# Substitutions in a minibinder against a bacterial DUF3052 protein

An acidic surface poses a chemical problem: carboxylates are well solvated, and a binder that covers the nonpolar side chains between them must also compensate for the water it displaces. This site on a bacterial DUF3052 domain-containing protein was such a surface, with aspartates and glutamates scattered among methionine, leucine and threonine residues.

Target sequence: MDAQNRTGKQTDDEDQGSDPLVGLMRKLGLREDQIVVEYGDDEDVEPGVREAAAEAVGSPVEGESYDGVVDVVLLWWRDGEGDLADELMDTLTTLEEGGSIVLLTPGAGREDRVPAADVQDACTTCSMVASGAVNLGGWIGQRLVGRK

The starting design, a 93-residue helical minibinder: KKFKRILARFRARRGGSPDGIRRMIKHFRRTIEQFKEMLERRKEKLKKANSPKEKRKDLEIYLKILEKIDDLQEVIEELKKLLEEVEKKEKKQ

This is the structural model for those sequences.
Amino acid sequence: MDAQNRTGKQTDDEDQGSDPLVGLMRKLGLREDQIVVEYGDDEDVEPGVREAAAEAVGSPVEGESYDGVVDVVLLWWRDGEGDLADELMDTLTTLEEGGSIVLLTPGAGREDRVPAADVQDACTTCSMVASGAVNLGGWIGQRLVGRK
Amino acid sequence: KKFKRILARFRARRGGSPDGIRRMIKHFRRTIEQFKEMLERRKEKLKKANSPKEKRKDLEIYLKILEKIDDLQEVIEELKKLLEEVEKKEKKQ
């Protein structure tokens, strides 16, 4: 009798939580039935994050043209793109009460990484707290929530 | 930049029912209250600032928050006018 030697994950179930990125999105606070919008998308973003976020909440991630209030904003932000505190304040205008921002900044290997002090200063200005920093390939994800 | 684009999209009456407009007015009023809390905290930091550089930085942030509050109030007034127009048309139908 041959062994039942299935050493790899089967591709026929890849939607059902075989993707570790979905787990990371849930660690960043994404949960079923939330509405998520993405800002700052460009060719340099981490592949698969949008899809993992969509799986975590059970609906597509909305683009910048979305005209409603959301539970979570995925914000891709690179050093040199301006004033982060100003961007966070603008982003707050789209967030439902109790919503959060998932801040996505380039990792250590990139020239456009955002200094930790700049993130802290922006959070302080906007009365937000950062938590849960995770590696997302070449990017760092952090969950920002309002201070209470 | 993004703030003005966000406001322009709400102005375009994408969810143009009276209830949708009312929900947006309520949401922006809540956002204004949130910004007013930030404003008060920055005002207290201004009182405690130890140097001209700190005072200037805190003042710049304070004024930026005020500007966003003003812009939000303006959008609310436009939404109120839109709500009146939509309700008037529905009564005539």

All structures and outcomes here were computational predictions, and none was measured. Each candidate carried substitutions in the binder and was compared with the reference, the best design up to that point.

## F to M at position 3 and M to E at position 38

Binder F3 lay against target D90 and T93, hydrogen-bonding to D90 through its backbone, while binder M38 touched target C126. With methionine and glutamate in their places, the candidate came out far behind in the prediction. It could not be placed reliably on the target. A new carboxylate near an acidic surface was a plausible cause, but the two substitutions were not separated.

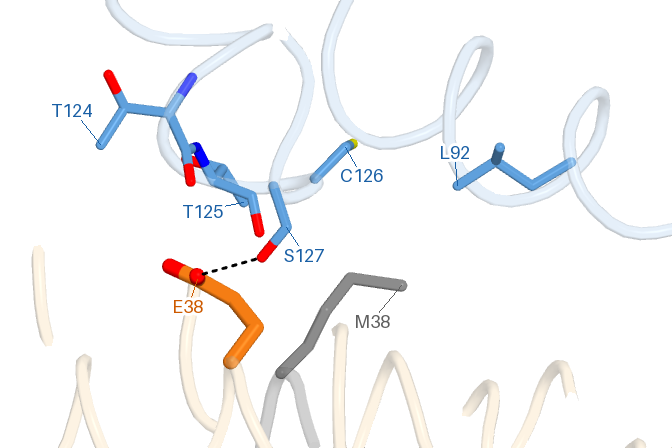
M to E at position 38, with the old side chain gray, the new one orange, and target L92, T125, C126 and S127 blue. Each close-up shows one of several predicted models, with close polar atoms joined by dashes; the text follows the consensus of the predictions, so the two can differ.

## K to I at position 64

Isoleucine replaced a lysine that formed a salt bridge with target D83 and rested on D86 and M89. Predicted binding was essentially unchanged, and the starting design remained the reference. Binder I64 only grazed target D86 and M89, suggesting that the salt bridge was dispensable.

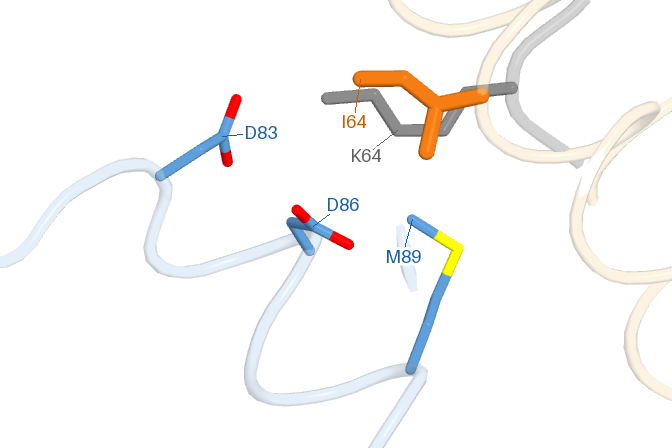
K to I at position 64, beside target D83, D86 and M89.

## R to P at position 30

Binder R30, in the second helix, lay along target E97 and paired with its charge. Proline here was predicted to diminish binding sharply. It made no lasting target contact. Proline lacks the amide hydrogen needed for helical hydrogen bonding, so it probably disturbed the helix.

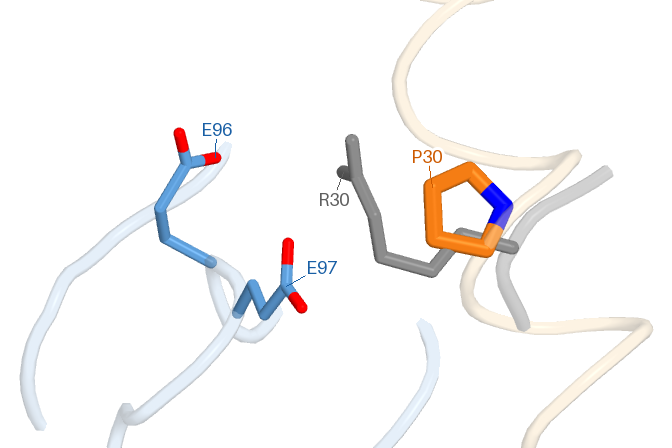
R to P at position 30, near target E96 and E97.

## E to L at position 37

Binder E37 had no regular partner on the target. The leucine candidate came out level in the prediction and was not kept. Leucine found no partner either, which likely explained the indifference, although binder K64 gained a salt bridge to target D86.

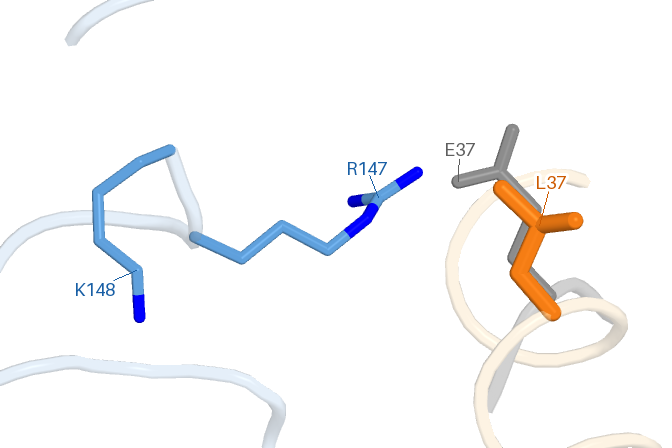
E to L at position 37, with target R147 and K148.

## K to H at positions 2 and 68

Binder K2 touched target Y39 and formed a salt bridge with E87, while binder K68 bridged target D86 and D90 and leaned on M89. Two histidines left predicted binding about the same, and the reference stood.

Binder H2 contacted target Y39, D90 and T94 and hydrogen-bonded to E87. Binder H68 still touched target M89 and hydrogen-bonded to D86 and D90. These bonds may have stood in for the salt bridges.

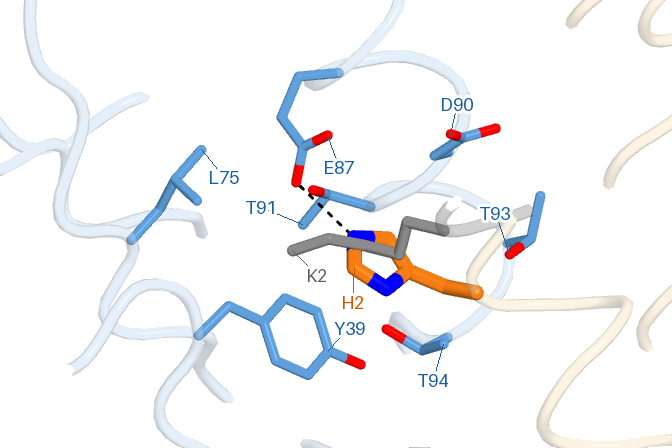
K to H at position 2, among target Y39, E87, D90 and T94.

## E to M at position 37

Methionine next replaced the unengaged binder E37. The prediction hardly moved, and the reference was retained. M37 also stayed clear of the target, while binder K64 lost its bridge to target D83. Position 37 appeared to contribute little.

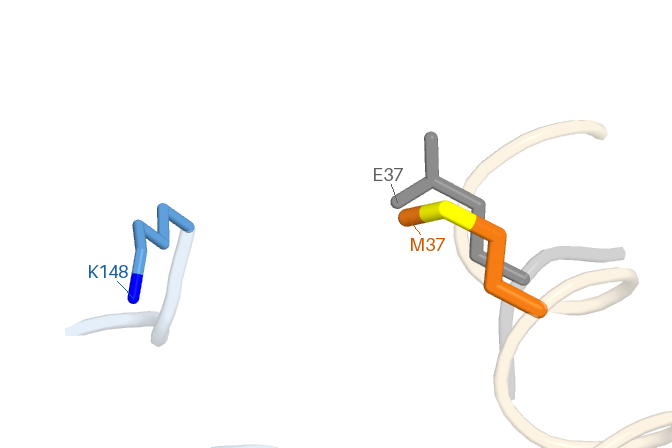
E to M at position 37, with target K148.

## R to F at position 9 and R to G at position 30

Binder R9 hydrogen-bonded to the backbone of target E64 and touched S65, and binder R30 paired with target E97. Exchanging them for phenylalanine and glycine gave a predicted tie, so neither was carried forward. Binder F9 settled against target D67, and G30 made no persistent contact. Unless F9 compensated, this suggested that proline's earlier cost arose from the backbone rather than the missing salt bridge.

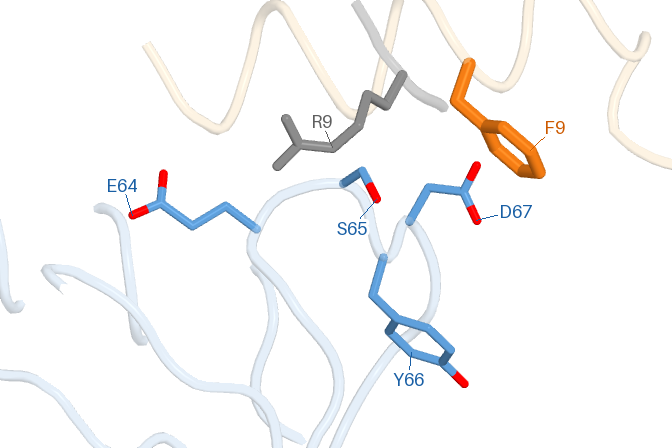
R to F at position 9, beside target E64, S65, Y66 and D67.

## R to E at position 9

This substitution reversed the charge facing target E64 and S65. It was predicted neither to boost nor to diminish binding and was set aside. Binder E9 still touched target S65 but lacked the backbone hydrogen bond, which apparently mattered little.

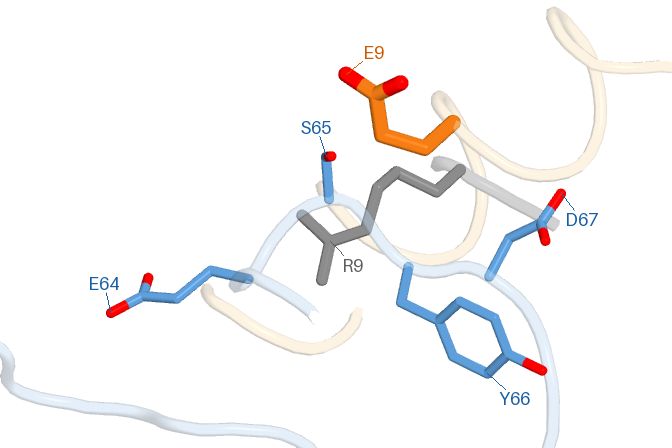
R to E at position 9, beside target E64, S65, Y66 and D67.

## R to T at position 14 and K to Q at position 68

Binder R14, in a loop, had no stable target contact, whereas K68 engaged target D86, D90 and M89. With threonine and glutamine installed, the candidate fell far behind in the prediction.

Binder T14 remained unengaged. Q68 touched target M89 and hydrogen-bonded to D90 but no longer engaged D86, and binder F3 and R9 lost contacts. Lysine and histidine had both reached the two aspartates, so losing one may have mattered, though an effect of the loop substitution could not be excluded.

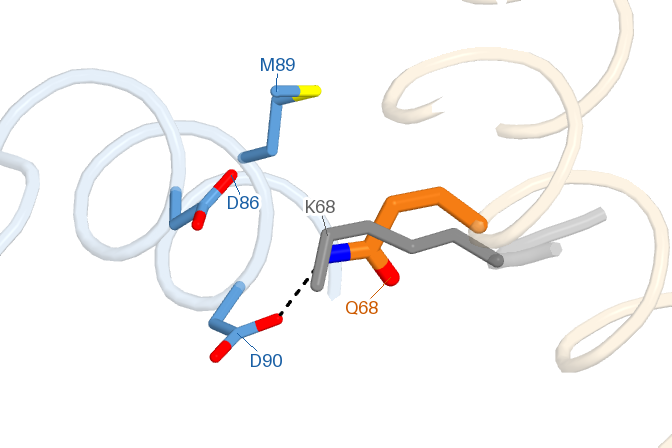
K to Q at position 68, facing target D86, M89 and D90.

## R to W at position 5 and I to W at position 6

Binder R5 formed a salt bridge with target E64, and binder I6 rested on target T94. The double tryptophan candidate came out ahead in the prediction and became the reference.

Binder W6 lay against target D67 and hydrogen-bonded to its backbone, while W5 had no consistent contact. Binder L72 also reached target T93. An indole offers both a broad surface and a hydrogen-bond donor, which could suit this target loop, but neither substitution was tested alone.

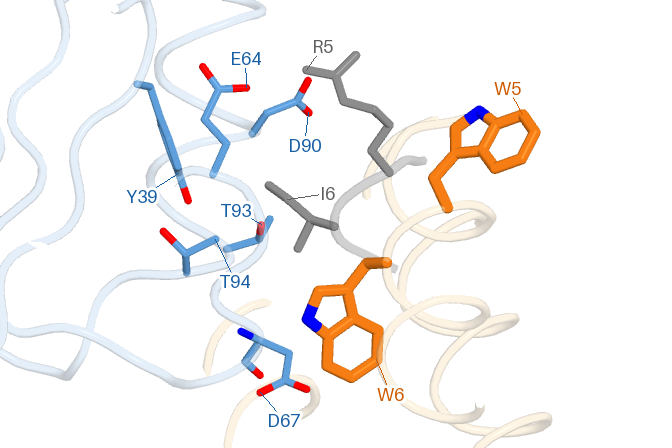
I to W at position 6 and R to W at position 5, with target E64, D67, T93 and T94.

## F to W at position 3

In the new reference, binder F3 touched target T93. Enlarging it to tryptophan made no appreciable difference to predicted binding, and phenylalanine stayed. W3 did not hold the contact, implying that an aromatic ring against target T93 was not essential here.

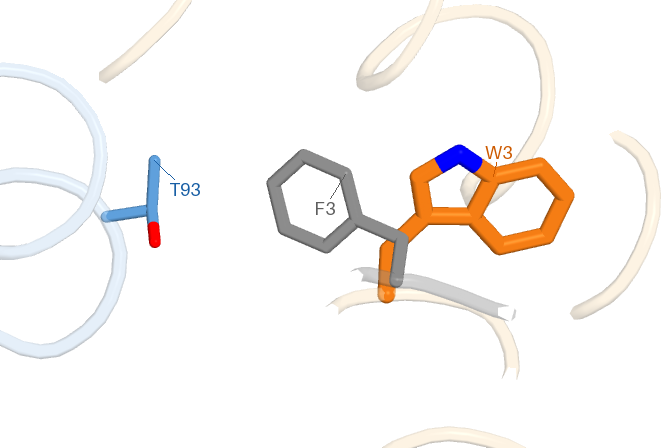
F to W at position 3, near target T93.

## M to N at position 38

Asparagine replaced the methionine lying against target C126. This single substitution was predicted to diminish binding greatly, and no reliable bound arrangement emerged. Together with the earlier glutamate candidate, it suggested that this spot needed a nonpolar side chain with methionine's reach.

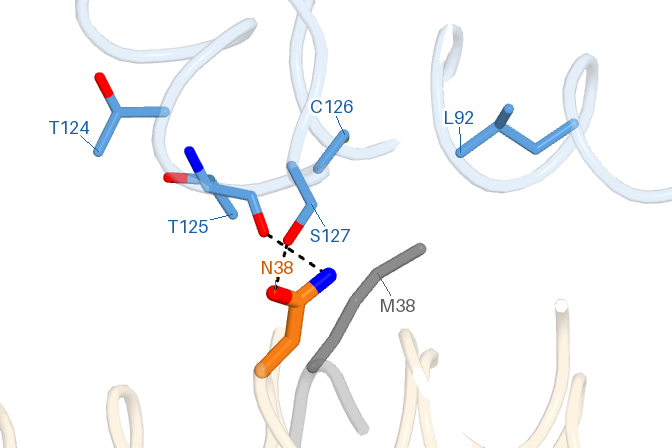
M to N at position 38, near target L92, T125, C126 and S127.

## R to L at position 42

Binder R42 donated a hydrogen bond to target T125. With leucine there, the candidate came out behind in the prediction. L42 made no sustained target contact, while binder K64 regained its bridge to target D83. The contacts alone did not establish the cause.

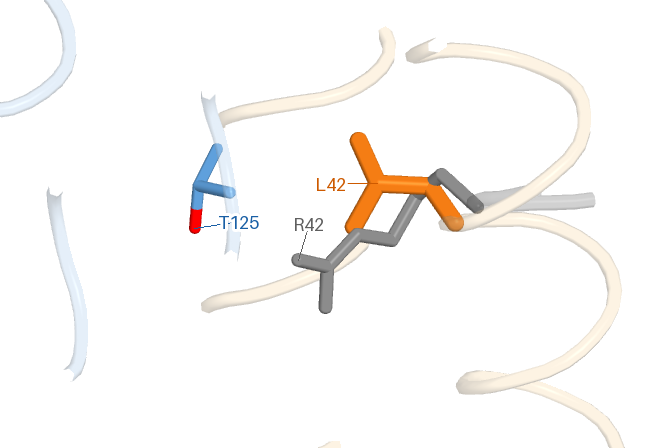
R to L at position 42, near target T125.

## R to K at position 9 and F to L at position 35

Binder R9 touched target S65, and binder F35 spanned target M89, L92 and T93. Substituting lysine and leucine was predicted to diminish binding. K9 only brushed target S65 and D67, and L35 retained just target M89. Since position 9 had tolerated harsher changes, reduced coverage at position 35 seemed the likelier cause, although it was not isolated.

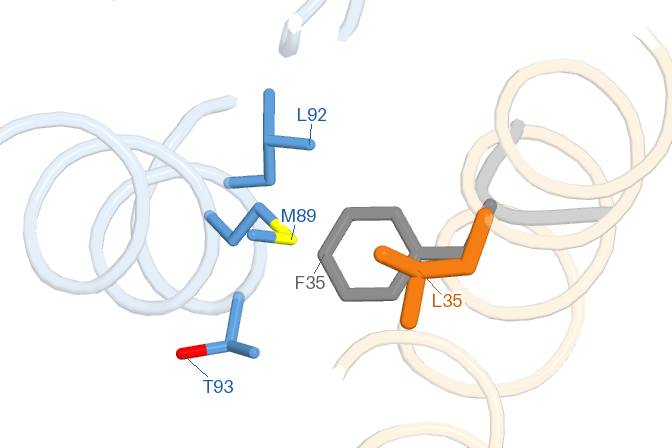
F to L at position 35, facing target M89, L92 and T93.

## R to E at position 9 and H to V at position 27

Binder R9 contacted target S65, while binder H27 rested on target V69 and hydrogen-bonded to the backbone of T93. Glutamate and valine together put the candidate behind in the prediction.

E9 lost steady contact. V27 kept target V69, but its side chain could not hydrogen-bond, and binder W6 came away from target D67. E9 alone had been neutral, which pointed toward position 27, though that comparison predated the tryptophans.

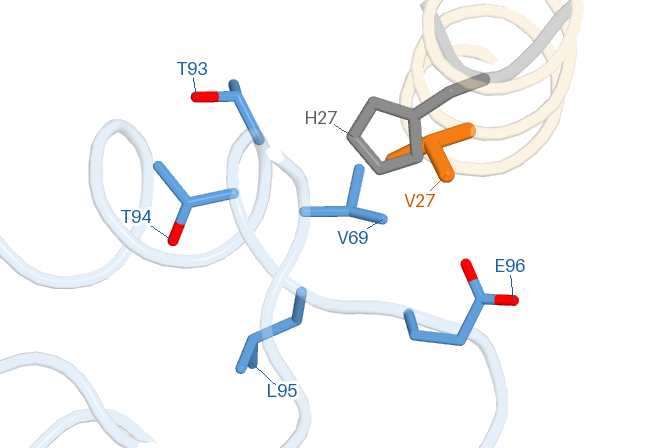
H to V at position 27, with target V69, T93, T94 and L95.

## L to W at position 72

Tryptophan replaced a leucine that sat against target T93. The prediction placed this candidate behind the reference. W72 still touched that threonine, but binder F3 lost it, and binder F35 lost target L92. The larger ring may have crowded its neighbours.

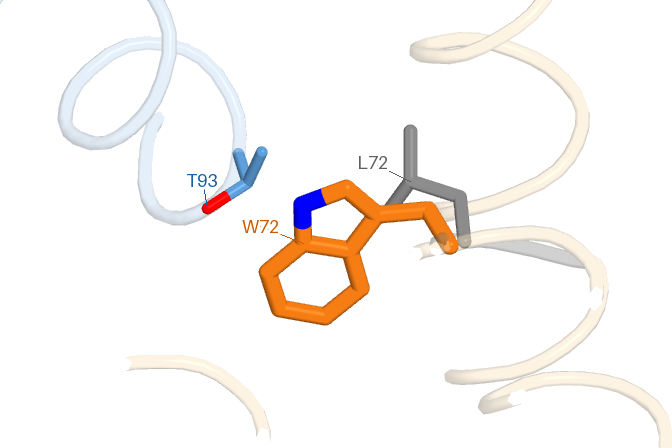
L to W at position 72, beside target T93.

## R to E at position 42

This time glutamate replaced the arginine bonded to target T125. The candidate finished level in the prediction and was not adopted. E42 had no stable target partner, while binder R14 and K64 gained salt bridges to target D67 and D83, respectively. Both leucine and glutamate gave up the hydrogen bond, so its loss alone could not explain leucine's result. The position may simply have favored polar residues.

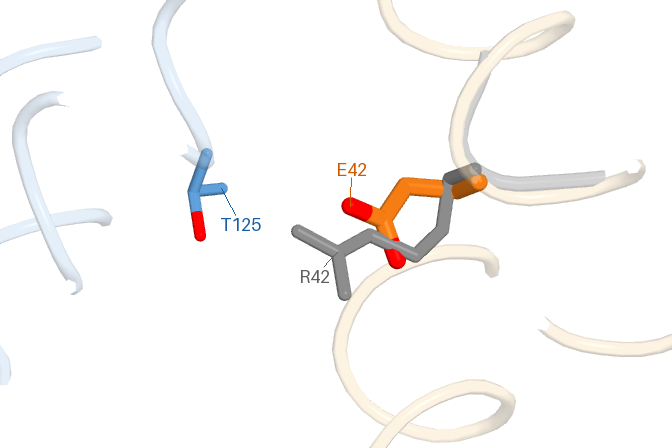
R to E at position 42, near target T125.

## F to I at position 3

Isoleucine replaced the phenylalanine resting on target T93. The substitution was predicted to boost binding, and this candidate became the reference.

I3 kept the threonine contact, the backbones of binder K1 and K2 hydrogen-bonded to target D90, and binder W5 reached target S65. Some contacts disappeared, including the bond from binder W6 to the backbone of target D67. The smaller side chain probably let the start of the first helix settle closer to target D90.

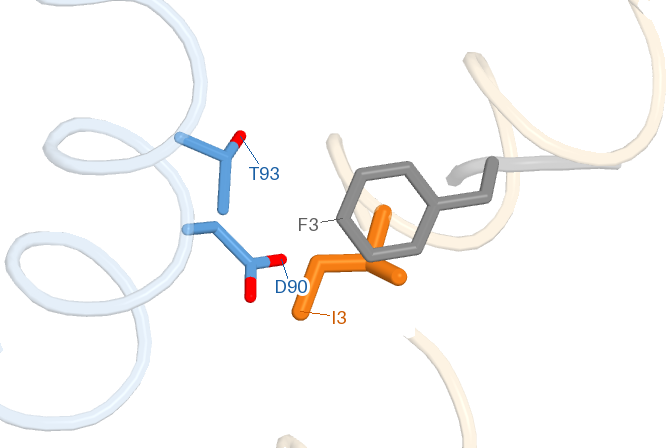
F to I at position 3, with target D90 and T93.

## The final design and what the target favored

The best design overall: KKIKWWLARFRARRGGSPDGIRRMIKHFRRTIEQFKEMLERRKEKLKKANSPKEKRKDLEIYLKILEKIDDLQEVIEELKKLLEEVEKKEKKQ

It carried F to I at position 3, R to W at position 5 and I to W at position 6. It came out far ahead of the start in the prediction, with a confidently modelled interface.

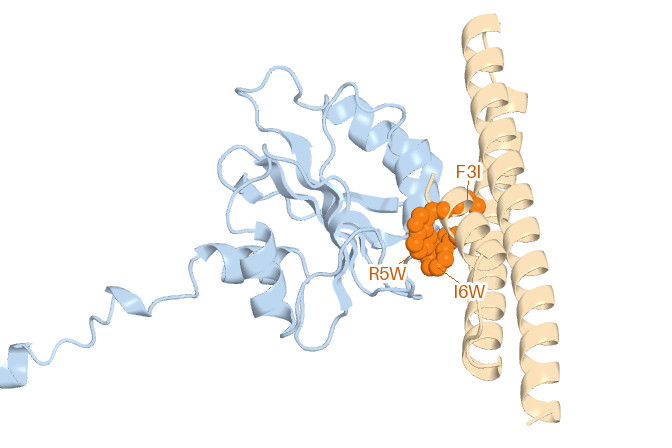
The final complex, with the target pale blue, the binder pale orange, and side chains that differ from the start as orange spheres.

The predictions favored nonpolar coverage at the centre of the site, with binder F35 over target M89 and L92, binder M38 against target M89 and C126, and binder L72 on target T93. In the first helix they favored isoleucine over phenylalanine at position 3, along with the tryptophan pair. In the final model both tryptophans lay against target D67, and W6 hydrogen-bonded to target T93.

Around that centre, the predictions appeared to favor a residue at position 68 able to engage both target D86 and D90, and a hydrogen-bond donor at position 27 for the backbone of target T93. Both inferences rested on paired substitutions. Charge pairing seemed less important elsewhere, since binder positions 9, 37 and 64 tolerated quite different chemistry.

The choices to avoid in the binder, as far as the predictions went, were proline at position 30, polar residues at 38, leucine at 42, tryptophan at 72 and, less certainly, a smaller side chain at 35.